Greasy patches ringed by charge: designing a helical binder for a MazG domain

The surface to be covered here is awkward because it is neither greasy nor polar throughout. On the MazG nucleotide pyrophosphohydrolase domain, the site is mostly helix, with aromatic and aliphatic side chains sitting among several acids, a glycine that leaves a shallow spot, and lysines and an arginine near the edges. A binder has to bury the greasy parts without stranding a charge or forcing in a side chain that doesn't fit. The structures below are models, and every verdict on binding is a computed prediction, not a laboratory measurement.

Target sequence: MEFKKTQKEVIRNAKSYGNKYKVKIDDEFAMLKLYEEVGELAQAYLVYKKKSRPEKYMSKEEVKKGIAKELADVVGVAMVLADALDIDLEEAIDKKWISKEWIKDR

Starting binder, 89 residues: GAAFARLRRLFADLKRPSKSEEQFRARMMAFARQHGRVVAEHVASQLSGEGAGDEELEREFEQSQKLMKEAMKIYEKRMKAYAEERARQ

Computed backbone of the complex, before any changes:
């Protein structure tokens, strides 16, 4: 699935949530959600590193799924934030991470 | 620890009625910033091994995540109320 097509579907789902619960899905909302989701990712990561106790013991597969879910939340919220700010996220990623400009800026 | 104690105080402030939408947003931003600090310090402590196995630190981290989720619910509810108020004017 193409990056922009995936992002469009993420944004559609986020707006559907907002319409259902009467929440404006704007840049402030997305920025605040990002704080929440980074915390969730940190928790899942520490379980993977065996530095945090879950309420239940988790299999290796469950731990990996937990990280995958929180990564998806972080990326999805970042996509929503970029859309709310009218930023072409695919282009920004290409320029910053894929082109040789990232290497030069180090 | 001290960072978590400050987070709890900011959460209590967040729950109080605000004089204005602007004051509420400032309180929410202060809370969110402090939450980020709690997360960063906890991860650093656990990875260094200095806080490994400390159940109190682990409970504080779990509580910080709970408070952030609660803060998001408060934010959603109050921003909806502020939007409805603006629509009546």
């Amino acid at each position: 699935m193409e990056f922009k097509k995936t992002q469009k579907e993420v944004i559609r789902n986020a707006k559907s949530y907002g319409n259902k619960y009467k929440v404006k899905i704007d840049d402030e909302f997305a920025m605040l959600k990002l704080y929440e989701e980074v915390g969730e990712l940190a928790q899942a990561y520490l379980v993977y590193k065996k530095k945090s106790r879950p309420e239940k013991y988790m299999s290796k597969e469950e731990v990996k799924k937990g990280i995958a879910k929180e990564l998806a939340d972080v990326v999805g919220v970042a996509m929503v934030l970029a859309d709310a700010l009218d930023i072409d996220l695919e282009e920004a990623i290409d320029k910053k991470w894929i082109s040789k400009e990232w290497i030069k800026d180090r | 620890g001290a960072a978590f104690a400050r987070l709890r105080r900011l959460f209590a402030d967040l729950k109080r009625p605000s004089k204005s939408e602007e004051q509420f947003r400032a309180r929410m931003m202060a809370f969110a910033r402090q939450h980020g600090r709690v997360v960063a310090e906890h991860v650093a402590s656990q990875l260094s091994g200095e806080g490994a196995g400390d159940e109190e630190l682990e409970r504080e981290f779990e509580q910080s995540q709970k408070l952030m989720k609660e803060a998001m619910k408060i934010y959603e509810k109050r921003m909806k109320a502020y939007a409805e108020e603006r629509a009546r004017q």

In the starting model, the binder used its second and third helices. On helix 2, R25 paired with the target's E28, M28 and M29 covered L32, and A32 sat against the target's Y35. On helix 3, Q65 lay by G39 and E40, M72 covered F29, L32 and K33, and E76 hydrogen-bonded to Y17. Each candidate below was compared with the parent sequence, meaning the best design up to that point.

The first candidate combined two helix 2 edits, A to G at position 32 and H to Y at position 35. With both, binding was predicted to hold steady, so the parent sequence stayed as it was. G32 gave up most of A32's contact with the target's Y35, while the new tyrosine gained contact with that same Y35 and with G39. One contact probably offset the other.

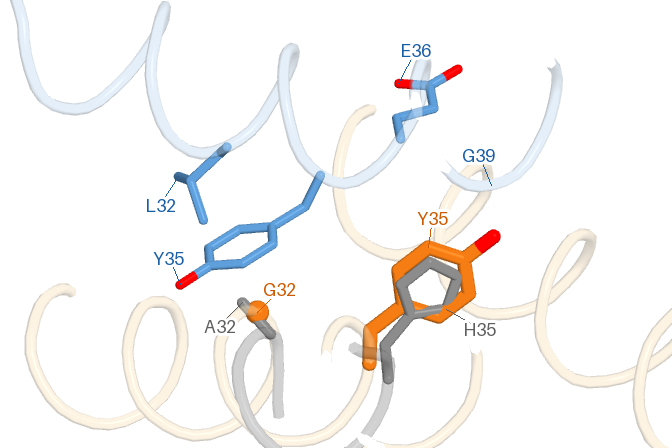
Close-up of H35Y and A32G, old side chains gray and new ones orange, with the target's L32, Y35, E36 and G39 in blue. Only one of the repeated predictions is pictured each time, with dashes for its possible hydrogen bonds; the discussion ignores those that don't recur across predictions.

Next came R to N at position 25 on helix 2 and M to F at position 72 on helix 3. If this pair were tested, it should come out behind the parent sequence, and it was dropped. F72 kept M72's contacts with F29, L32 and K33. N25, being uncharged, lost the salt bridge to the target's E28 and stayed only loosely near it. That loss may explain the drop, though the edits were not separated.

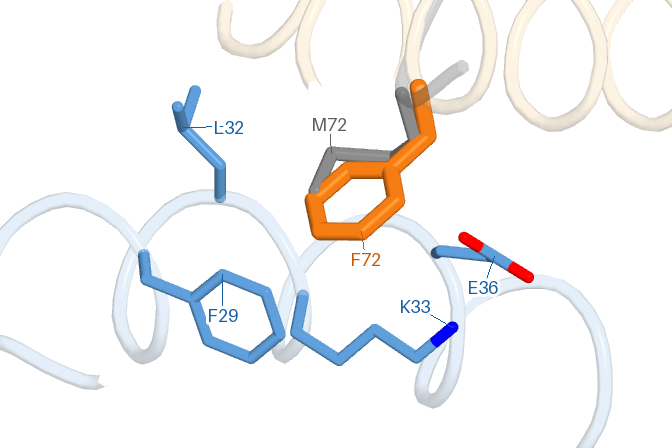
Close-up of M72F with the target's F29, L32, K33 and E36.

Another candidate carried A to Y at position 32 and H to F at position 42, both on helix 2. The pair appeared to impair predicted binding badly, and the parent sequence was kept. Before the edits, A32 sat against the target's Y35 and H42 lay loosely near L46. Afterwards the model could not place the binder reliably, so there are no new contacts to interpret. Tyrosine is far bulkier than alanine, and crowding at 32 is a plausible cause.

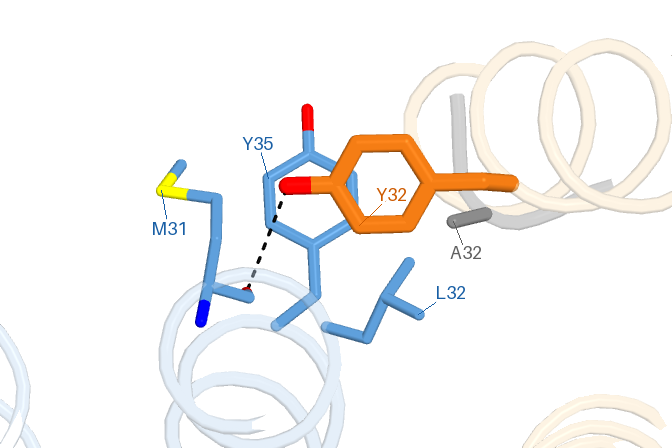
Close-up of A32Y with the target's M31, L32 and Y35.

Then Q to E at position 46 on helix 2 was paired with E to W at position 58 on helix 3. Relative to the parent sequence, the pair did not noticeably alter the predicted association, and it was not carried forward. E46 kept its contact with L46 and added a salt bridge to K50. W58 gave up a hydrogen bond to S52 and lay against L46, K50 and R53 instead. Polar and greasy contacts seem to have traded evenly.

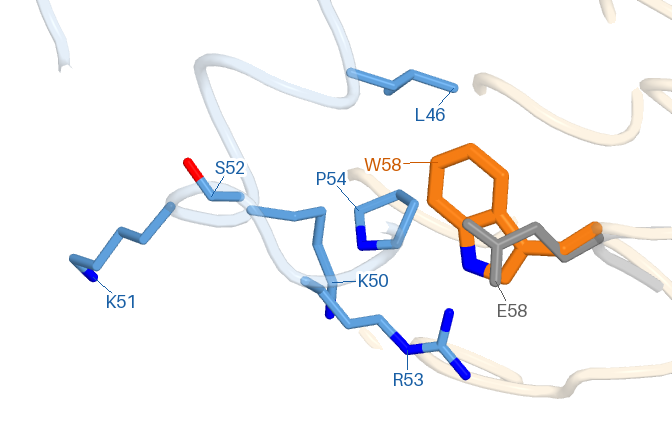
Close-up of E58W with the target's L46, K50, K51, S52, R53 and P54.

A triple edit followed: A to G at position 32, G to L at position 36 and K to A at position 80, the last on helix 3. In this model, the three edits left the binder better at binding the target, and they became the new parent sequence. G32 pulled back from the target's Y35, L36 reached Y35 and V38 where G36 had offered almost nothing, and A80 still touched K22. The added greasy surface at 36 probably helped, but no edit was tested alone.

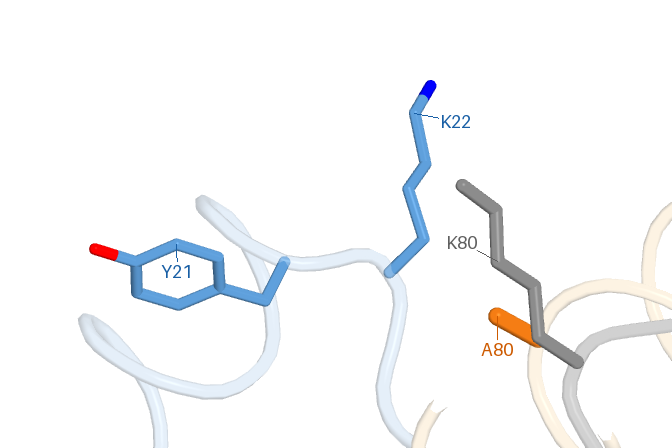
Close-up of K80A with the target's Y21 and K22.

On helix 3, Q to E at position 65 was joined by E to D at position 76. With these edits, binding was predicted to weaken, and the parent sequence stood. Q65 had hydrogen-bonded to E40 and to the backbone of G39; E65 instead brought a negative charge close to E36 and E40. D76 kept the hydrogen bond to Y17 but lost contact with F29. Repulsion between acids at 65 is a likely contributor.

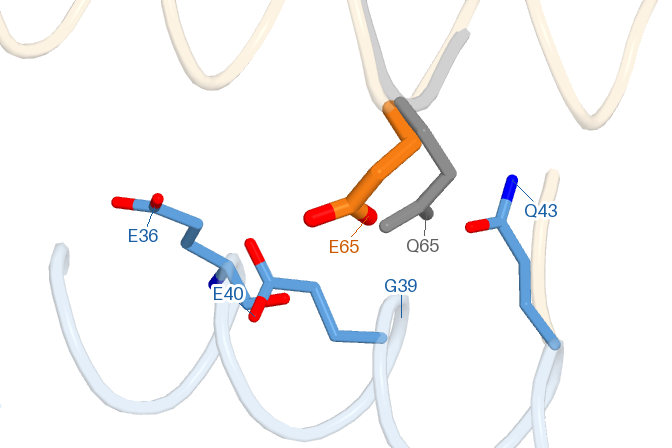
Close-up of Q65E with the target's E36, G39, E40 and Q43.

Three more edits were made together: L to Y at position 36, E to D at position 58 and E to D at position 76. If tested, this candidate should come out behind the parent sequence, so it was set aside. Y36 kept the target's Y35 but lost V38. D58 gained a salt bridge to R53, while D76 lost its hydrogen bond to Y17 and its contact with F29. Aspartate is shorter than glutamate, which may explain the losses at 76.

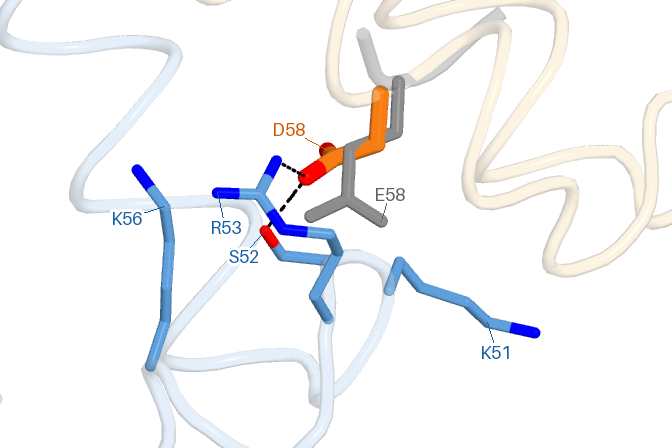
Close-up of E58D with the target's K51, S52, R53 and K56.

Q to E at position 23 on helix 2 and E to Q at position 85 on helix 3 were tried as a pair. They appeared to have no effect on predicted binding, and the parent sequence was retained. Neither residue had a lasting contact with the target before or after, so a flat result is what one would expect.

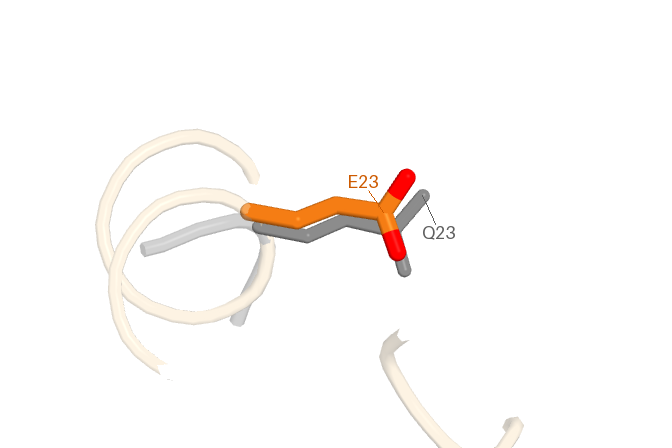
Close-up of Q23E, with no target residue close enough to be drawn.

The following candidate had L to M at position 36 and A to L at position 80. Relative to the parent sequence, it did not alter the predicted association, and neither edit was kept. M36 touched the same Y35 and V38 as L36 had, and L80 still met K22. Swapping one flexible greasy side chain for another of similar size probably changed little at 36.

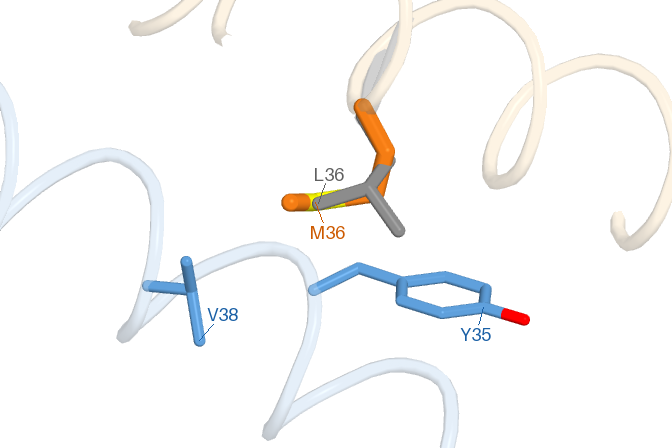
Close-up of L36M with the target's Y35 and V38.

R to Y at position 25 came together with E to M at position 76. In this model, the pair left the binder no better or worse at binding the target, and the parent sequence stayed. Y25 replaced the salt bridge with a hydrogen bond to the backbone of E28, plus contact with E28 and L32. M76 lost the hydrogen bond to Y17 but touched Y17, Y21, V23 and F29. Broader packing may have made up for the lost polar contacts.

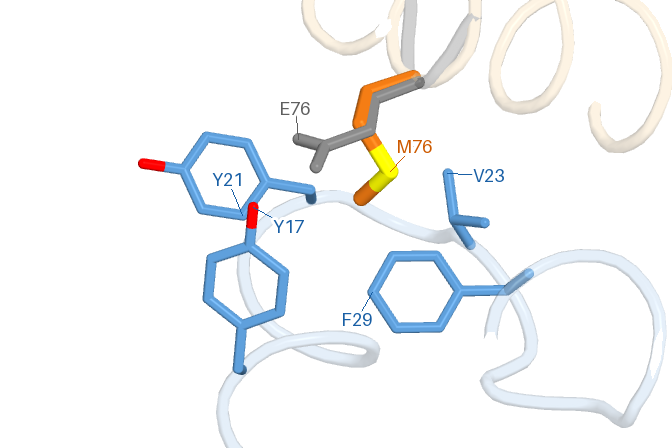
Close-up of E76M with the target's Y17, Y21, V23 and F29.

H to Y at position 35 was then combined with L to M at position 36. With this pair, binding was predicted to improve, and both edits entered the parent sequence. The binder's Y35 touched the target's Y35, as H35 had, and also reached G39. M36 kept L36's two neighbours. The larger aromatic ring at 35 is a reasonable explanation, but an incomplete one, since Q65 lost its contact with G39 in the same model.

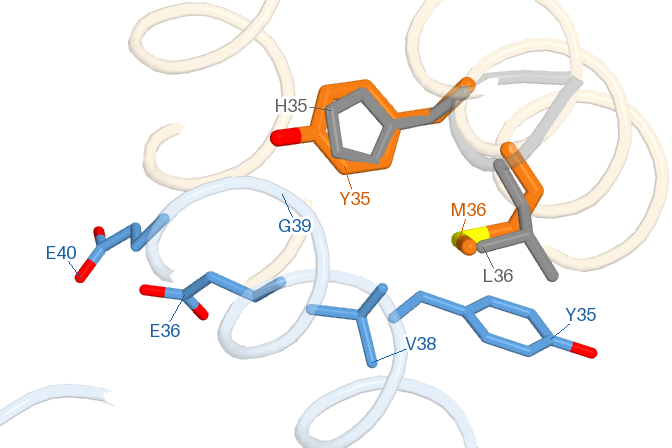
Close-up of H35Y and L36M with the target's Y35, E36, V38, G39 and E40.

Three helix 3 edits came next: E to D at position 58, M to I at position 68 and E to W at position 76. If tested, they should come out level with the parent sequence, and they were not adopted. D58 formed a salt bridge to R53, I68 touched Y35 as well as E36, and W76 spread from Y17 to F29 while losing its hydrogen bond to Y17. The contacts look richer, and they don't explain why no gain was predicted.

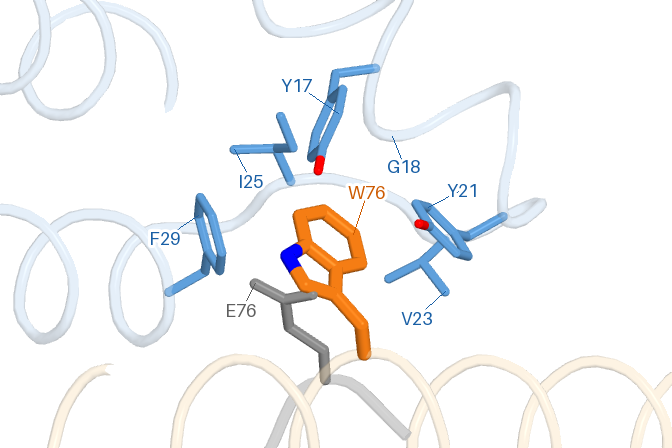
Close-up of E76W with the target's Y17, G18, Y21, V23, I25 and F29.

M to F at position 36 was paired with F to V at position 61 on helix 3. The two appeared to impair predicted binding severely, and the parent sequence was kept. F36 still met Y35 and V38, but V61 lost most of F61's contact with Q43. Valine's smaller side chain could account for that loss, though the contacts alone hardly justify so large a fall.

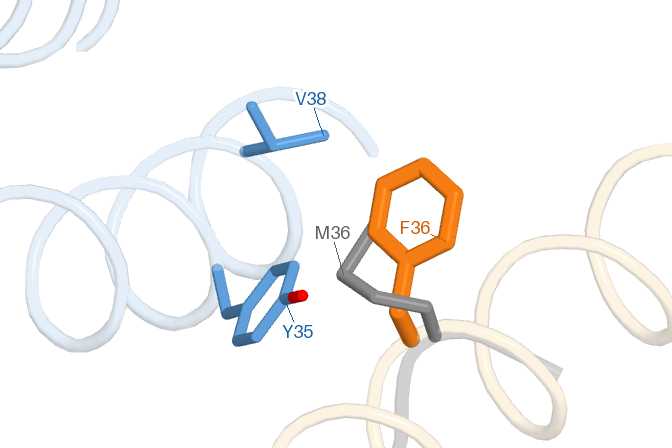
Close-up of M36F with the target's Y35 and V38.

M to F at position 29 was tried with Q to L at position 65. Relative to the parent sequence, the pair strengthened the predicted association and became the new parent. F29 held the same E28 and L32 as M29 had. L65 covered G39 as well as Q43, where Q65 had been touching only Q43. The binder's Y35 also gained a hydrogen bond to the backbone of the target's E36. A greasier residue at 65 probably suits the glycine surface.

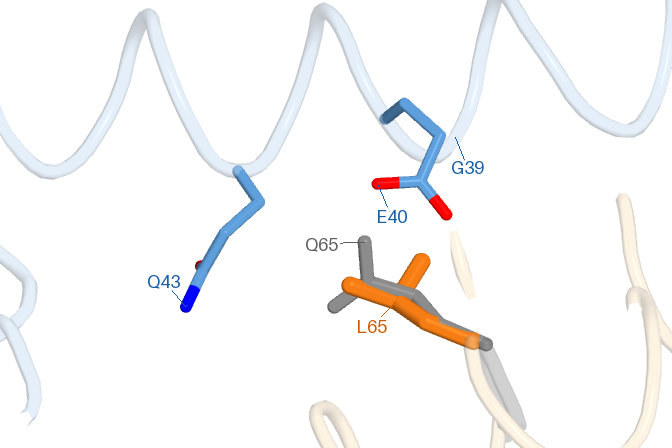
Close-up of Q65L with the target's G39, E40 and Q43.

G to L at position 32 and E to Q at position 58 formed another pair. In this model, they left the binder much worse at binding the target, and the parent sequence stood. L32 did touch the target's L32 and Y35, but the binder's F29 lost E28 and L32, and its Y35 lost the target's Y35. Q58 stayed loosely placed, as E58 had been. Leucine's bulk may have pushed its neighbours away.

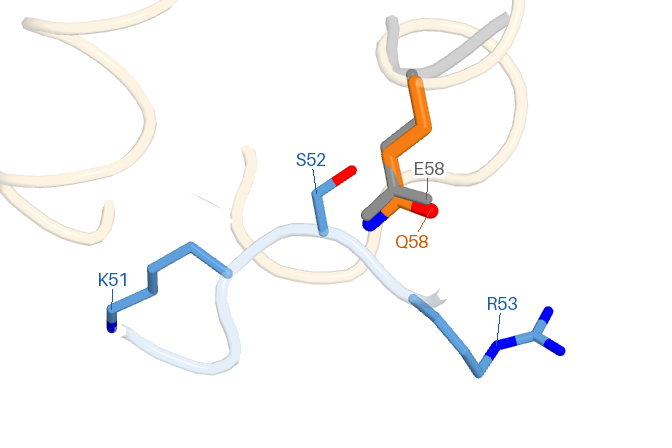
Close-up of E58Q with the target's K51, S52 and R53.

G to A at position 32 was tested with Y to H at position 35, undoing two earlier edits. With both, binding was predicted to weaken, and the parent sequence was retained. A32 regained contact with the target's Y35, but H35 lost the hydrogen bond to E36's backbone and sat only loosely by Y35 and G39. The smaller ring at 35 probably covered less of the surface.

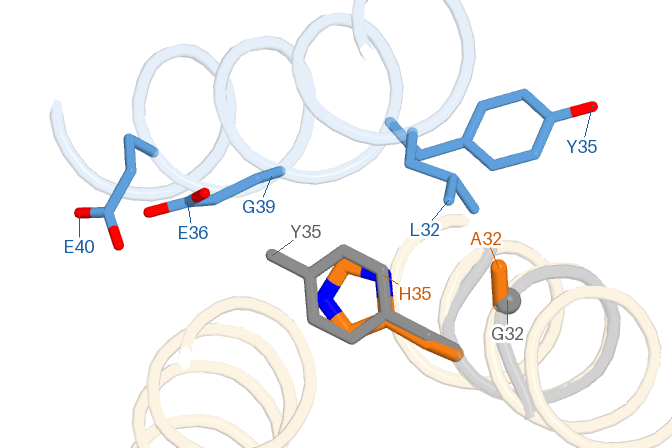
Close-up of Y35H and G32A with the target's L32, Y35, E36, G39 and E40.

Another triple edit had R to G at position 25, V to L at position 39 and E to R at position 76. If tested, it should come out far behind the parent sequence, so it was rejected. G25 lost the salt bridge to E28, and R76 lost Y17, V23 and F29, keeping only Y21. L39 gained V38 and A42 beside G39. The lost contacts at 25 and 76 probably outweighed that gain.

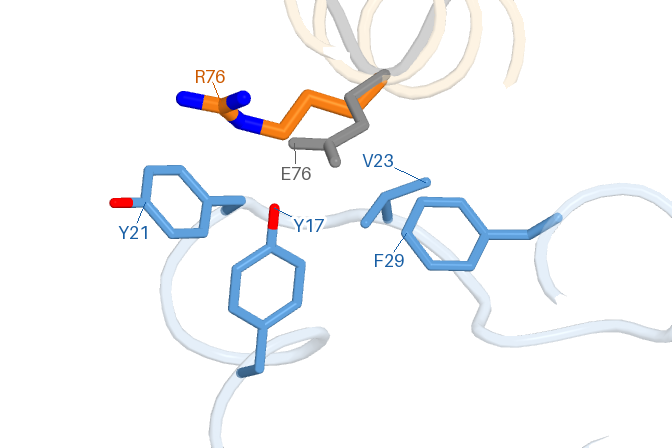
Close-up of E76R with the target's Y17, Y21, V23 and F29.

The best design overall was therefore the parent sequence that came out of the M29F and Q65L pair. It was predicted to bind far better than the starting binder, and its modelled interface was confident.

Final binder: GAAFARLRRLFADLKRPSKSEEQFRARMFAFGRQYMRVVAEHVASQLSGEGAGDEELEREFEQSLKLMKEAMKIYEKRMAAYAEERARQ

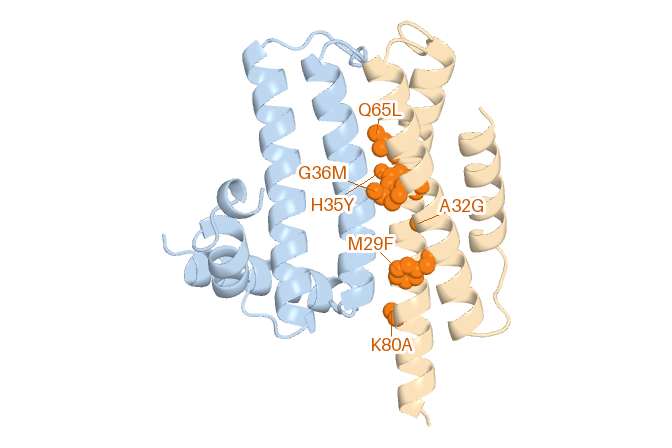
The whole final complex, target pale blue and binder pale orange, with the side chains that differ from the start shown as orange spheres.

As for what this target wants, the predictions favor a greasy core on helix 2, with F at 29 against E28 and L32, Y at 35 over the target's Y35, E36 and G39, and a flexible M or L at 36 against Y35 and V38. Aromatic residues at 36 appeared only in candidates that fell behind. Position 32 should stay small: G or A was workable, while Y and L both came with steep predicted losses. At 25, use R to pair with E28, or possibly Y; N and G appeared in weaker candidates. On helix 3, L at 65 suits G39 and Q43, whereas an acid there faces E36 and E40. M72 and F61 are worth keeping, though neither was tested alone. At 76, E is a sound default and large greasy residues were tolerated, but D and R came with losses. Position 80 needs no charge beside K22. Nearly all these edits were tested in combination, so treat each preference as a lead to test singly.